# Designing a minibinder against a bacterial CDP-alcohol phosphatidyltransferase

Target sequence: MKKIVRIELEEARLIVDAAVAKSKEIGVLESVCVVDEGGFPIILERMNGARITGPQIAWNKAFTAAGHKRSTHLFTTPPNGPALPGNEAFGIQLSFEGKFAAFVGGFPIVIDDEVVGGIGLSGGNGEQDTAAGLAGLQALADELLKKEMKVLVQADIKK

Starting binder sequence: MSEETERAVEQLLKIMKRAGKLKVKPGYDPNMKLTVTVTDDYVRLSMEPSDDEEEVEAFRKFLND

The predicted pose of the binder on its target:
């Protein structure tokens, strides 16, 4: 029997507000989604003027990262990305009616070595989406450090 | 609110409803409310626990429509 923390609106708001602040700083319009451990949105947000495809893609990335416990770019990072042609999970991106996101912009939320949710970002290039995502995770990390809880802040997460 | 903003709100509501149908079940906290926030910068949907029976029922009805 194991106890794990669960993120709620307060934690999700910290993440999203910091991600949006970073997006404004670097001049990109994002859609951002934070999901719980079940992949259900706690926050779904579209910055005004961001691409209309962004909210669905942001949720897909957050859902995938939380569910598979890994950053979404790792599915297709050469040479060993499992969703690359010729590798064991080629075609996985067709799962869940095409909602499995196997490209950059989804990151697991890891607290005390447990995946408790995910964040997804869509609207910029891969570096911009990643910068906004890391800013969100860093804001949560700074807050939870006060409670002696460790948030993993890095782009490449695989659990 | 502008027509563009209304379309953004509708889009996010459709995504949220569809996400709730994928989770169709027991193990999800049914005592939640949905909040729509519109600012000069963004449209945001948020979920949080609620003790207000009317808010909770409205959210359950929203997911089940």
């Amino acid at each position: 029997m194991k106890k794990i923390v669960r993120i709620e609106l307060e934690e999700a708001r910290l993440i999203v507000d910091a991600a949006v602040a970073k997006s404004k700083e670097i001049g990109v319009l994002e859609s951002v989604c934070v999901v719980d451990e079940g992949g259900f949105p706690i926050i779904l947000e579209r910055m005004n003027g961001a691409r209309i495809t962004g909210p669905q893609i942001a949720w897909n990335k957050a859902f995938t990262a939380a569910g598979h416990k890994r950053s979404t770019h790792l599915f297709t990072t050469p040479p060993n990305g499992p969703a690359l042609p010729g590798n064991e999970a080629f075609g996985i991106q067709l799962s869940f009616e095409g909602k499995f996101a196997a490209f950059v912009g989804g990151f697991p939320i890891v607290i005390d070595d447990e995946v408790v949710g995910g964040i997804g970002l869509s609207g910029g290039n891969g570096e911009q989406d990643t910068a906004a995502g890391l800013a969100g995770l860093q804001a949560l990390a700074d807050e939870l450090l006060k409670k002696e809880m460790k948030v993993l802040v890095q782009a490449d997460i695989k659990k | 609110m502008s027509e563009e903003t209304e379309r953004a709100v509708e889009q996010l509501l459709k995504i949220m409803k569809r996400a709730g149908k994928l989770k169709v079940k027991p193990g999800y906290d049914p005592n939640m409310k949905l909040t729509v926030t519109v600012t000069d910068d963004y449209v945001r949907l948020s979920m949080e626990p609620s003790d207000d029976e009317e808010e909770v029922e409205a959210f359950r009805k929203f997911l089940n429509d």

All structures and binding effects described here are predicted by computation, and none has been measured in the laboratory.

## 1. Arginine 44 to lysine

Replacing arginine 44 with lysine in the binder's second strand makes computed binding go down sharply. The arginine forms salt bridges with target Asp17 and Glu45 and rests against Ile43, despite the like charge of target Arg13 nearby. The variant cannot be placed reliably on the target. Lysine keeps the charge, so arginine's longer reach and broad guanidinium group probably matter.

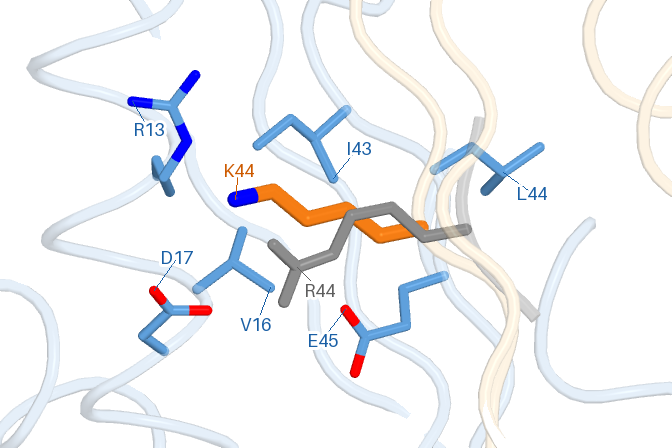
Arginine 44 to lysine, overlaid on the earlier pose near target Arg13, Asp17 and Glu45, with the old side chain gray, the new one orange and target residues blue. Each close-up shows one of several predicted models, with close polar atoms joined by dashes; the text counts only contacts that most of the models share.

## 2. Proline 30 to histidine, tyrosine 42 to threonine, valine 43 to isoleucine

Changing proline 30 to histidine, tyrosine 42 to threonine and valine 43 to isoleucine leaves predicted affinity about the same. Binder loop position 30 has no lasting target contact either way. In the strand, Thr42 adds a hydrogen bond to target Glu45 and touches Met47, while Ile43 keeps the backbone bond to target Arg46. Losses along the binder's first helix may offset these gains. The starting design stays.

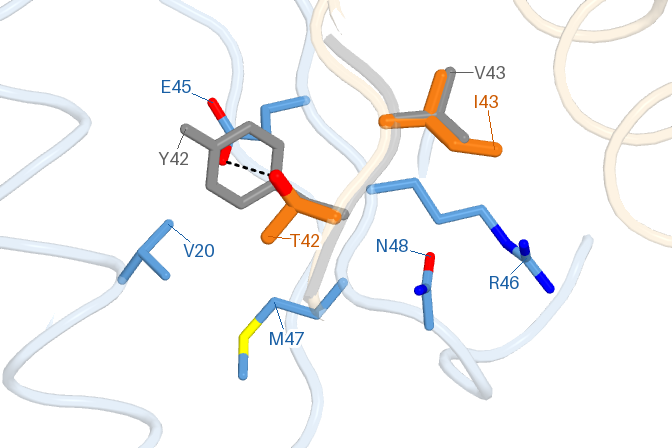
Tyrosine 42 to threonine and valine 43 to isoleucine, beside target Glu45, Arg46 and Met47.

## 3. Arginine 44 to glutamate, leucine 45 to glutamate

Together, arginine 44 to glutamate and leucine 45 to glutamate are predicted to be very harmful. No dependable binding pose emerges. Binder Glu44 would face the acidic target residues Asp17 and Glu45, making repulsion likely. The second replacement may also unsettle the strand where binder Leu45 pairs with the backbone of target Leu44.

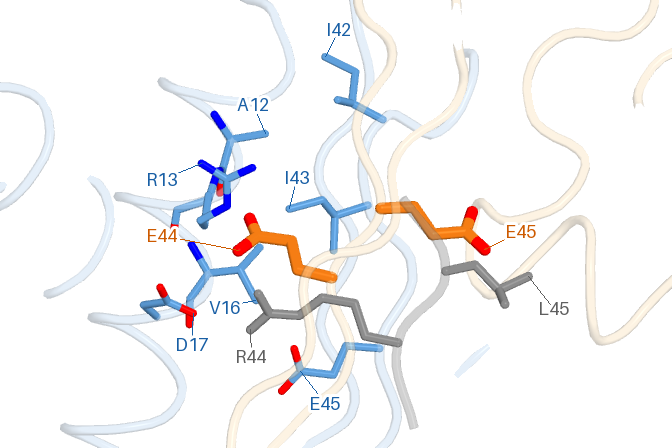
Arginine 44 to glutamate and leucine 45 to glutamate, overlaid on the earlier pose near target Asp17, Ile43 and Glu45.

## 4. Serine 46 to isoleucine

With serine 46 changed to isoleucine, computed binding goes up. Both side chains touch target Leu9, but isoleucine offers it more nonpolar surface, and its branched shape suits a strand. Contacts also shift in the binder's first helix, where Ala8 and Leu12 now meet target Arg46. This variant becomes the best design so far.

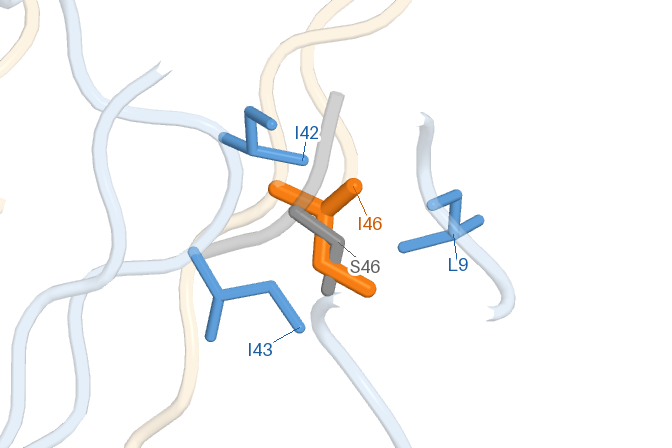
Serine 46 to isoleucine, near target Leu9, Ile42 and Ile43.

## 5. Tyrosine 28 to arginine, tyrosine 42 to serine

Predicted affinity increases when tyrosine 28 becomes arginine and tyrosine 42 becomes serine. Binder loop position 28 makes no persistent target contact before or after. Ser42 hydrogen-bonds to target Glu45, which the tyrosine only leaned on, and its backbone bonds to target Asn48 as binder Thr39 lets go. A small hydroxyl side chain seems to suit this polar spot, although the two effects cannot be separated. Both replacements are kept.

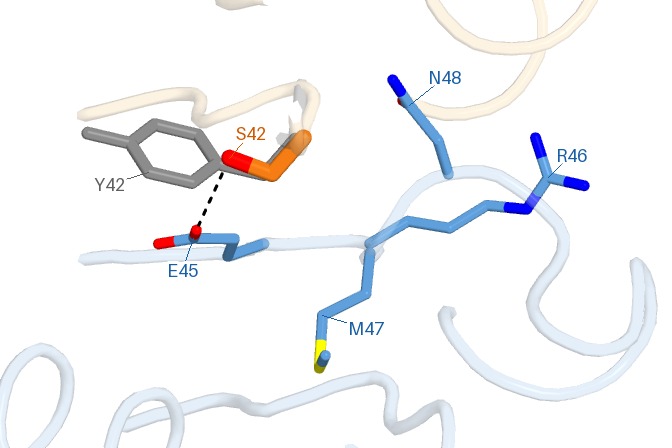
Tyrosine 42 to serine, beside target Glu45 and Asn48.

## 6. Alanine 8 to valine, lysine 23 to tyrosine

Alanine 8 to valine and lysine 23 to tyrosine, both in the first helix, bring a large decrease in predicted affinity. Binder Val8 still touches target Arg46. Tyr23 lies against target Phe40, Trp59 and Phe63 but gives up the lysine's salt bridge to Asp36. Binder Glu4 also loses its salt bridge to target Arg46. The added aromatic contact apparently fails to compensate.

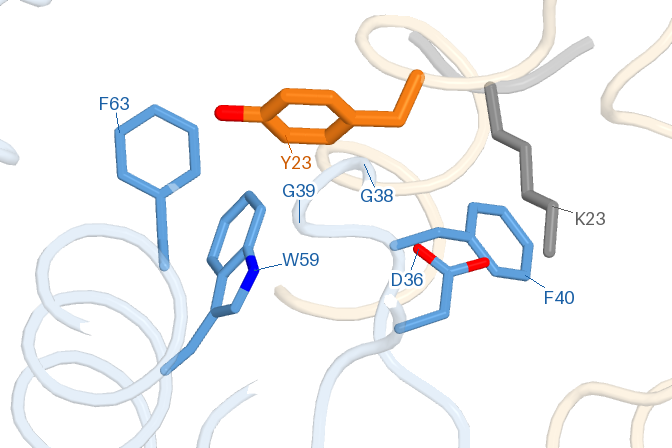
Lysine 23 to tyrosine, among target Asp36, Phe40, Trp59 and Phe63.

## 7. Isoleucine 15 to valine, methionine 16 to phenylalanine, isoleucine 46 to tyrosine

Computed binding goes down with isoleucine 15 to valine, methionine 16 to phenylalanine and isoleucine 46 to tyrosine. In the binder's helix, Val15 retains target Leu44, Pro55, Gln56 and Trp59 as neighbors, and Phe16 adds target Phe40. In the strand, Tyr46 adds target Ile43. However, binder Glu4, Ala8 and Gln11 lose interactions, suggesting that the repacking displaces the start of the helix.

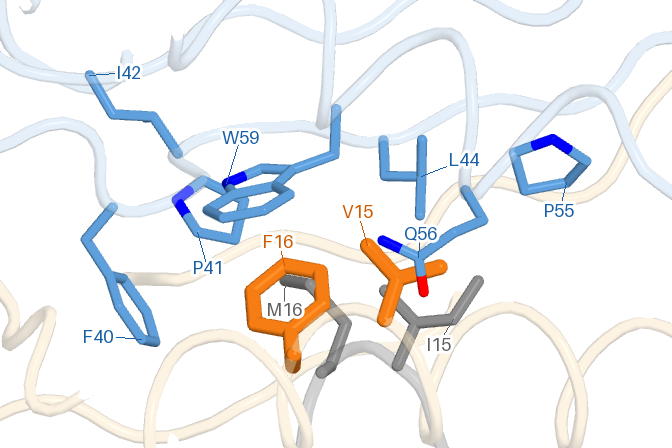
Isoleucine 15 to valine and methionine 16 to phenylalanine, against target Phe40, Leu44, Pro55 and Trp59.

## 8. Glutamine 11 to arginine, alanine 19 to valine, aspartate 41 to glutamine

The combination of glutamine 11 to arginine, alanine 19 to valine and aspartate 41 to glutamine is predicted to be strongly harmful. Binder Arg11 loses the hydrogen bond to the backbone of target Ile52. Val19 adds bulk against target Phe40, Pro41 and Trp59, possibly crowding the helix. Binder loop residue Gln41 reduces a salt bridge with target Lys24 to a hydrogen bond. Any of these could contribute.

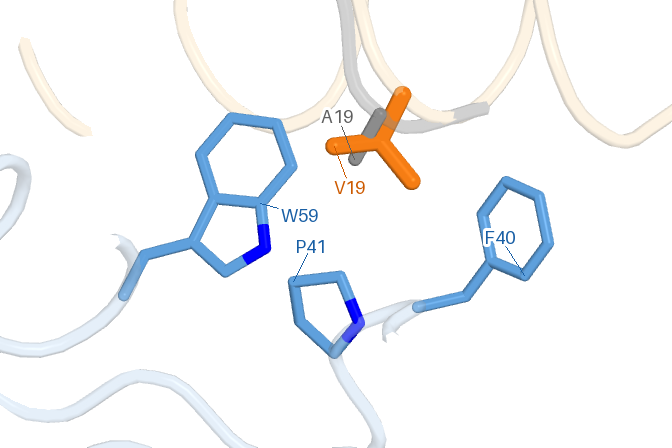
Alanine 19 to valine, facing target Phe40, Pro41 and Trp59.

## 9. Lysine 23 to glutamate, arginine 44 to glutamate, glutamate 48 to methionine

Predicted affinity decreases steeply after changing lysine 23 to glutamate, arginine 44 to glutamate and glutamate 48 to methionine. The binder's placement becomes uncertain. Both charge reversals probably turn attraction into repulsion, at target Asp36 for position 23 and at target Asp17 and Glu45 for position 44. Binder Glu48 only grazes target Leu9, so its replacement is a less likely cause.

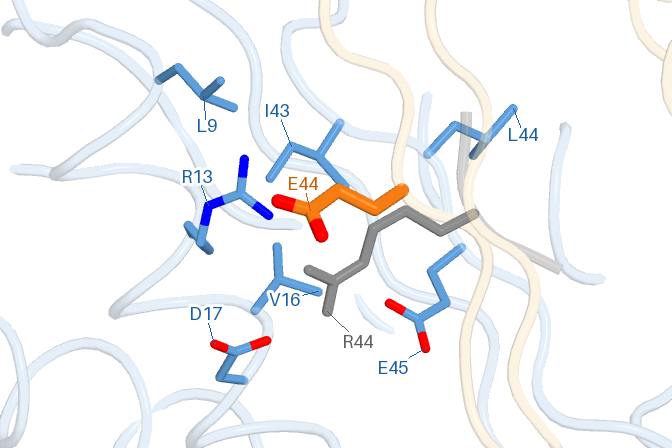
Arginine 44 to glutamate, overlaid on the earlier pose near target Arg13, Asp17 and Glu45.

## 10. Serine 42 to leucine, isoleucine 46 to leucine

Two strand replacements, serine 42 to leucine and isoleucine 46 to leucine, make computed binding go down. Binder Leu42 touches target Glu45 but cannot hydrogen-bond to it, and the backbone bond to target Asn48 disappears. Binder Leu46 keeps target Leu9 and adds Ile43. The lost polar bonds are a plausible explanation, though leucine also favors strands less than isoleucine does.

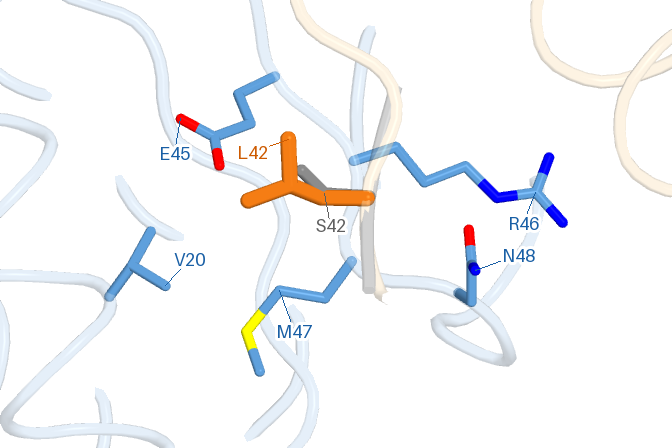
Serine 42 to leucine, beside target Glu45 and Asn48.

## 11. Isoleucine 15 to leucine, valine 43 to alanine, methionine 47 to glutamine

Isoleucine 15 to leucine, valine 43 to alanine and methionine 47 to glutamine together produce a large drop in predicted affinity. Binder Leu15 no longer reaches target Trp59. Ala43 and Gln47 preserve the strand pairing, but Gln47 trades packing against target Pro41 for a hydrogen bond to its backbone. Binder Leu12 and Met16 also lose contacts, pointing to a looser nonpolar interface.

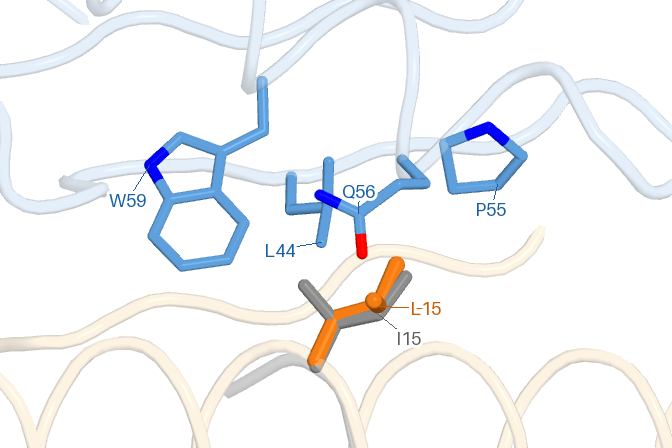
Isoleucine 15 to leucine, near target Leu44, Pro55, Gln56 and Trp59.

## 12. Alanine 8 to glutamine

Alanine 8 to glutamine is predicted to be harmless, with no clear benefit. Either side chain rests against target Arg46, which exchanges a salt bridge with binder Glu4 for a hydrogen bond with binder Gln11. This helix position appears to have room for a flexible polar residue. The best design so far keeps alanine.

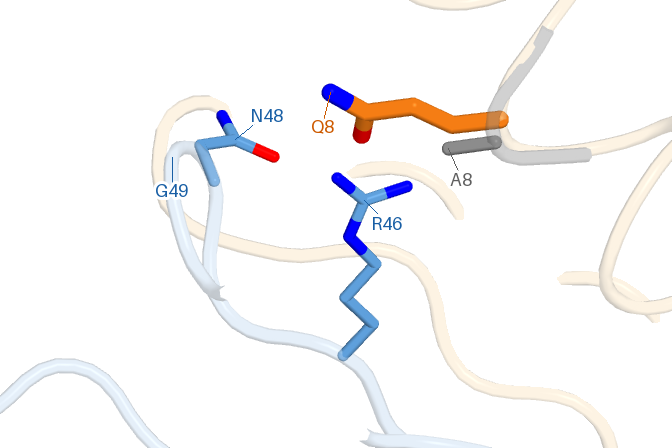
Alanine 8 to glutamine, next to target Arg46.

## 13. Leucine 12 to tryptophan, aspartate 41 to tyrosine

Computed binding goes down markedly with leucine 12 to tryptophan and aspartate 41 to tyrosine. Binder Trp12 loses contact with target Leu44, and neighboring Gln11 loses its bond to target Ile52, as though the bulky ring shifts the helix. Binder Tyr41 still touches target Lys24 but lacks the charge for a salt bridge.

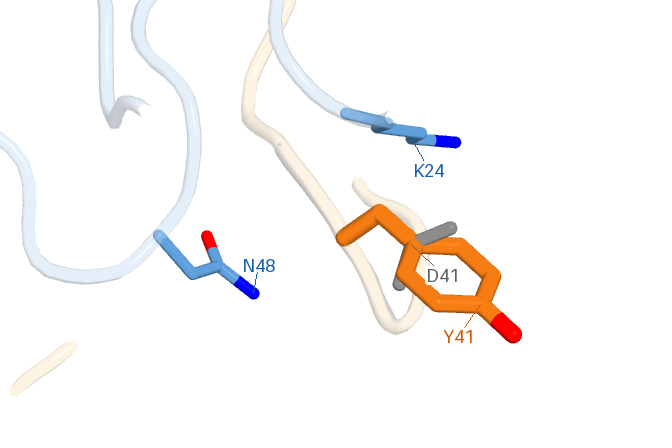
Aspartate 41 to tyrosine, beside target Lys24 and Asn48.

## 14. Methionine 47 to glutamate

On its own, methionine 47 to glutamate is predicted to be highly harmful. The binder strand keeps its backbone bond to target Ile42, but packing against target Pro41 vanishes, as does the salt bridge from binder Lys23 to target Asp36. A carboxylate probably fits poorly in this nonpolar site.

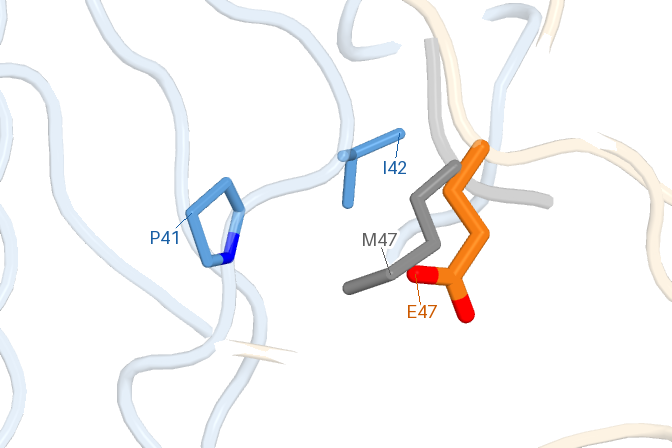
Methionine 47 to glutamate, near target Pro41 and Ile42.

## 15. Arginine 7 to glutamate, lysine 23 to arginine, proline 26 to alanine

With arginine 7 to glutamate, lysine 23 to arginine and proline 26 to alanine, all in the first helix, predicted affinity increases. Binder position 7 stays clear of the target. Arg23 still touches target Phe40, and Ala26 newly meets it. The salt bridge to target Asp36 passes from binder position 23 to Arg28, and binder Leu22 regains target Trp59. Removing proline may let the helix end settle closer, although no replacement is tested alone. All three are carried forward.

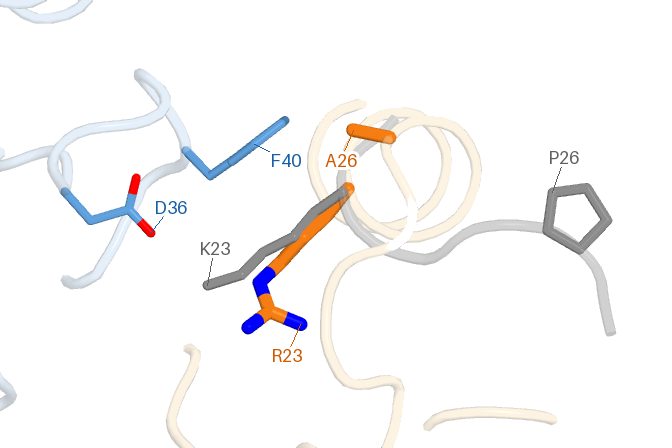
Lysine 23 to arginine and proline 26 to alanine, near target Asp36 and Phe40.

## 16. Aspartate 40 to glutamate

Aspartate 40 to glutamate leaves computed binding essentially unchanged. This binder loop residue bonds to target Asn48 through its backbone, which probably explains why side-chain length matters little. Aspartate is retained.

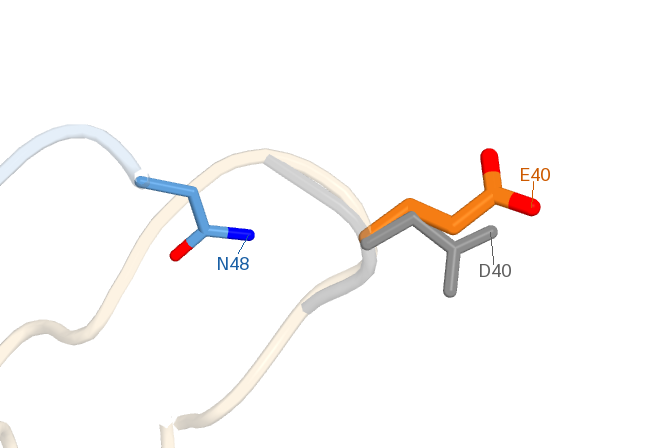
Aspartate 40 to glutamate, beside target Asn48.

## What the predictions favor

Variant 15 is the best design overall, with a confidently modelled interface and far higher predicted affinity than the start. It carries Glu7, Arg23, Ala26, Arg28, Ser42 and Ile46.

Final binder sequence: MSEETEEAVEQLLKIMKRAGKLRVKAGRDPNMKLTVTVTDDSVRLIMEPSDDEEEVEAFRKFLND

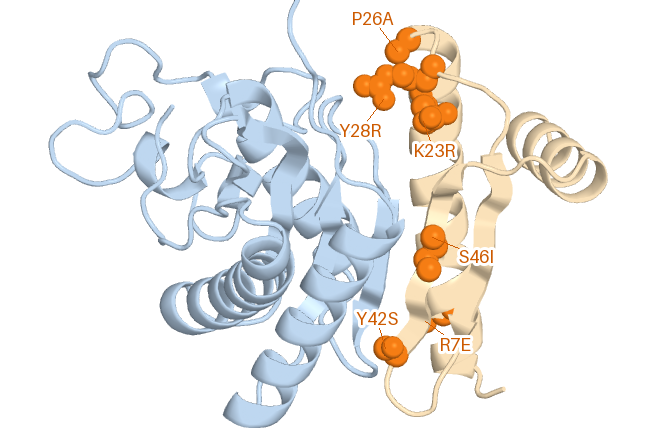
The final complex, with the target pale blue, the binder pale orange and side chains that differ from the start as orange spheres.

The predictions favor a binder strand whose positions 43, 45 and 47 pair with the backbone of target Arg46, Leu44 and Ile42. Single replacements support arginine at 44 for target Asp17 and Glu45, isoleucine at 46 for target Leu9, and methionine at 47 for target Pro41. Combined replacements suggest serine at 42 for target Glu45 and aspartate at 41 for target Lys24.

The favored helix lays Leu12, Ile15, Met16 and Ala19 across target Pro41, Leu44, Pro55 and Trp59, while binder Gln11 bonds to the backbone of target Ile52. At its far end, binder Arg23 and Ala26 cover target Phe40, and Arg28 in the following loop meets target Asp36 and Glu37.

The predictions argue against lysine or glutamate at binder position 44 and glutamate at 47. Less certainly, they discourage removing the charge at 41, placing leucine at 42, or introducing large aromatic residues at 12, 16, 23 or 46.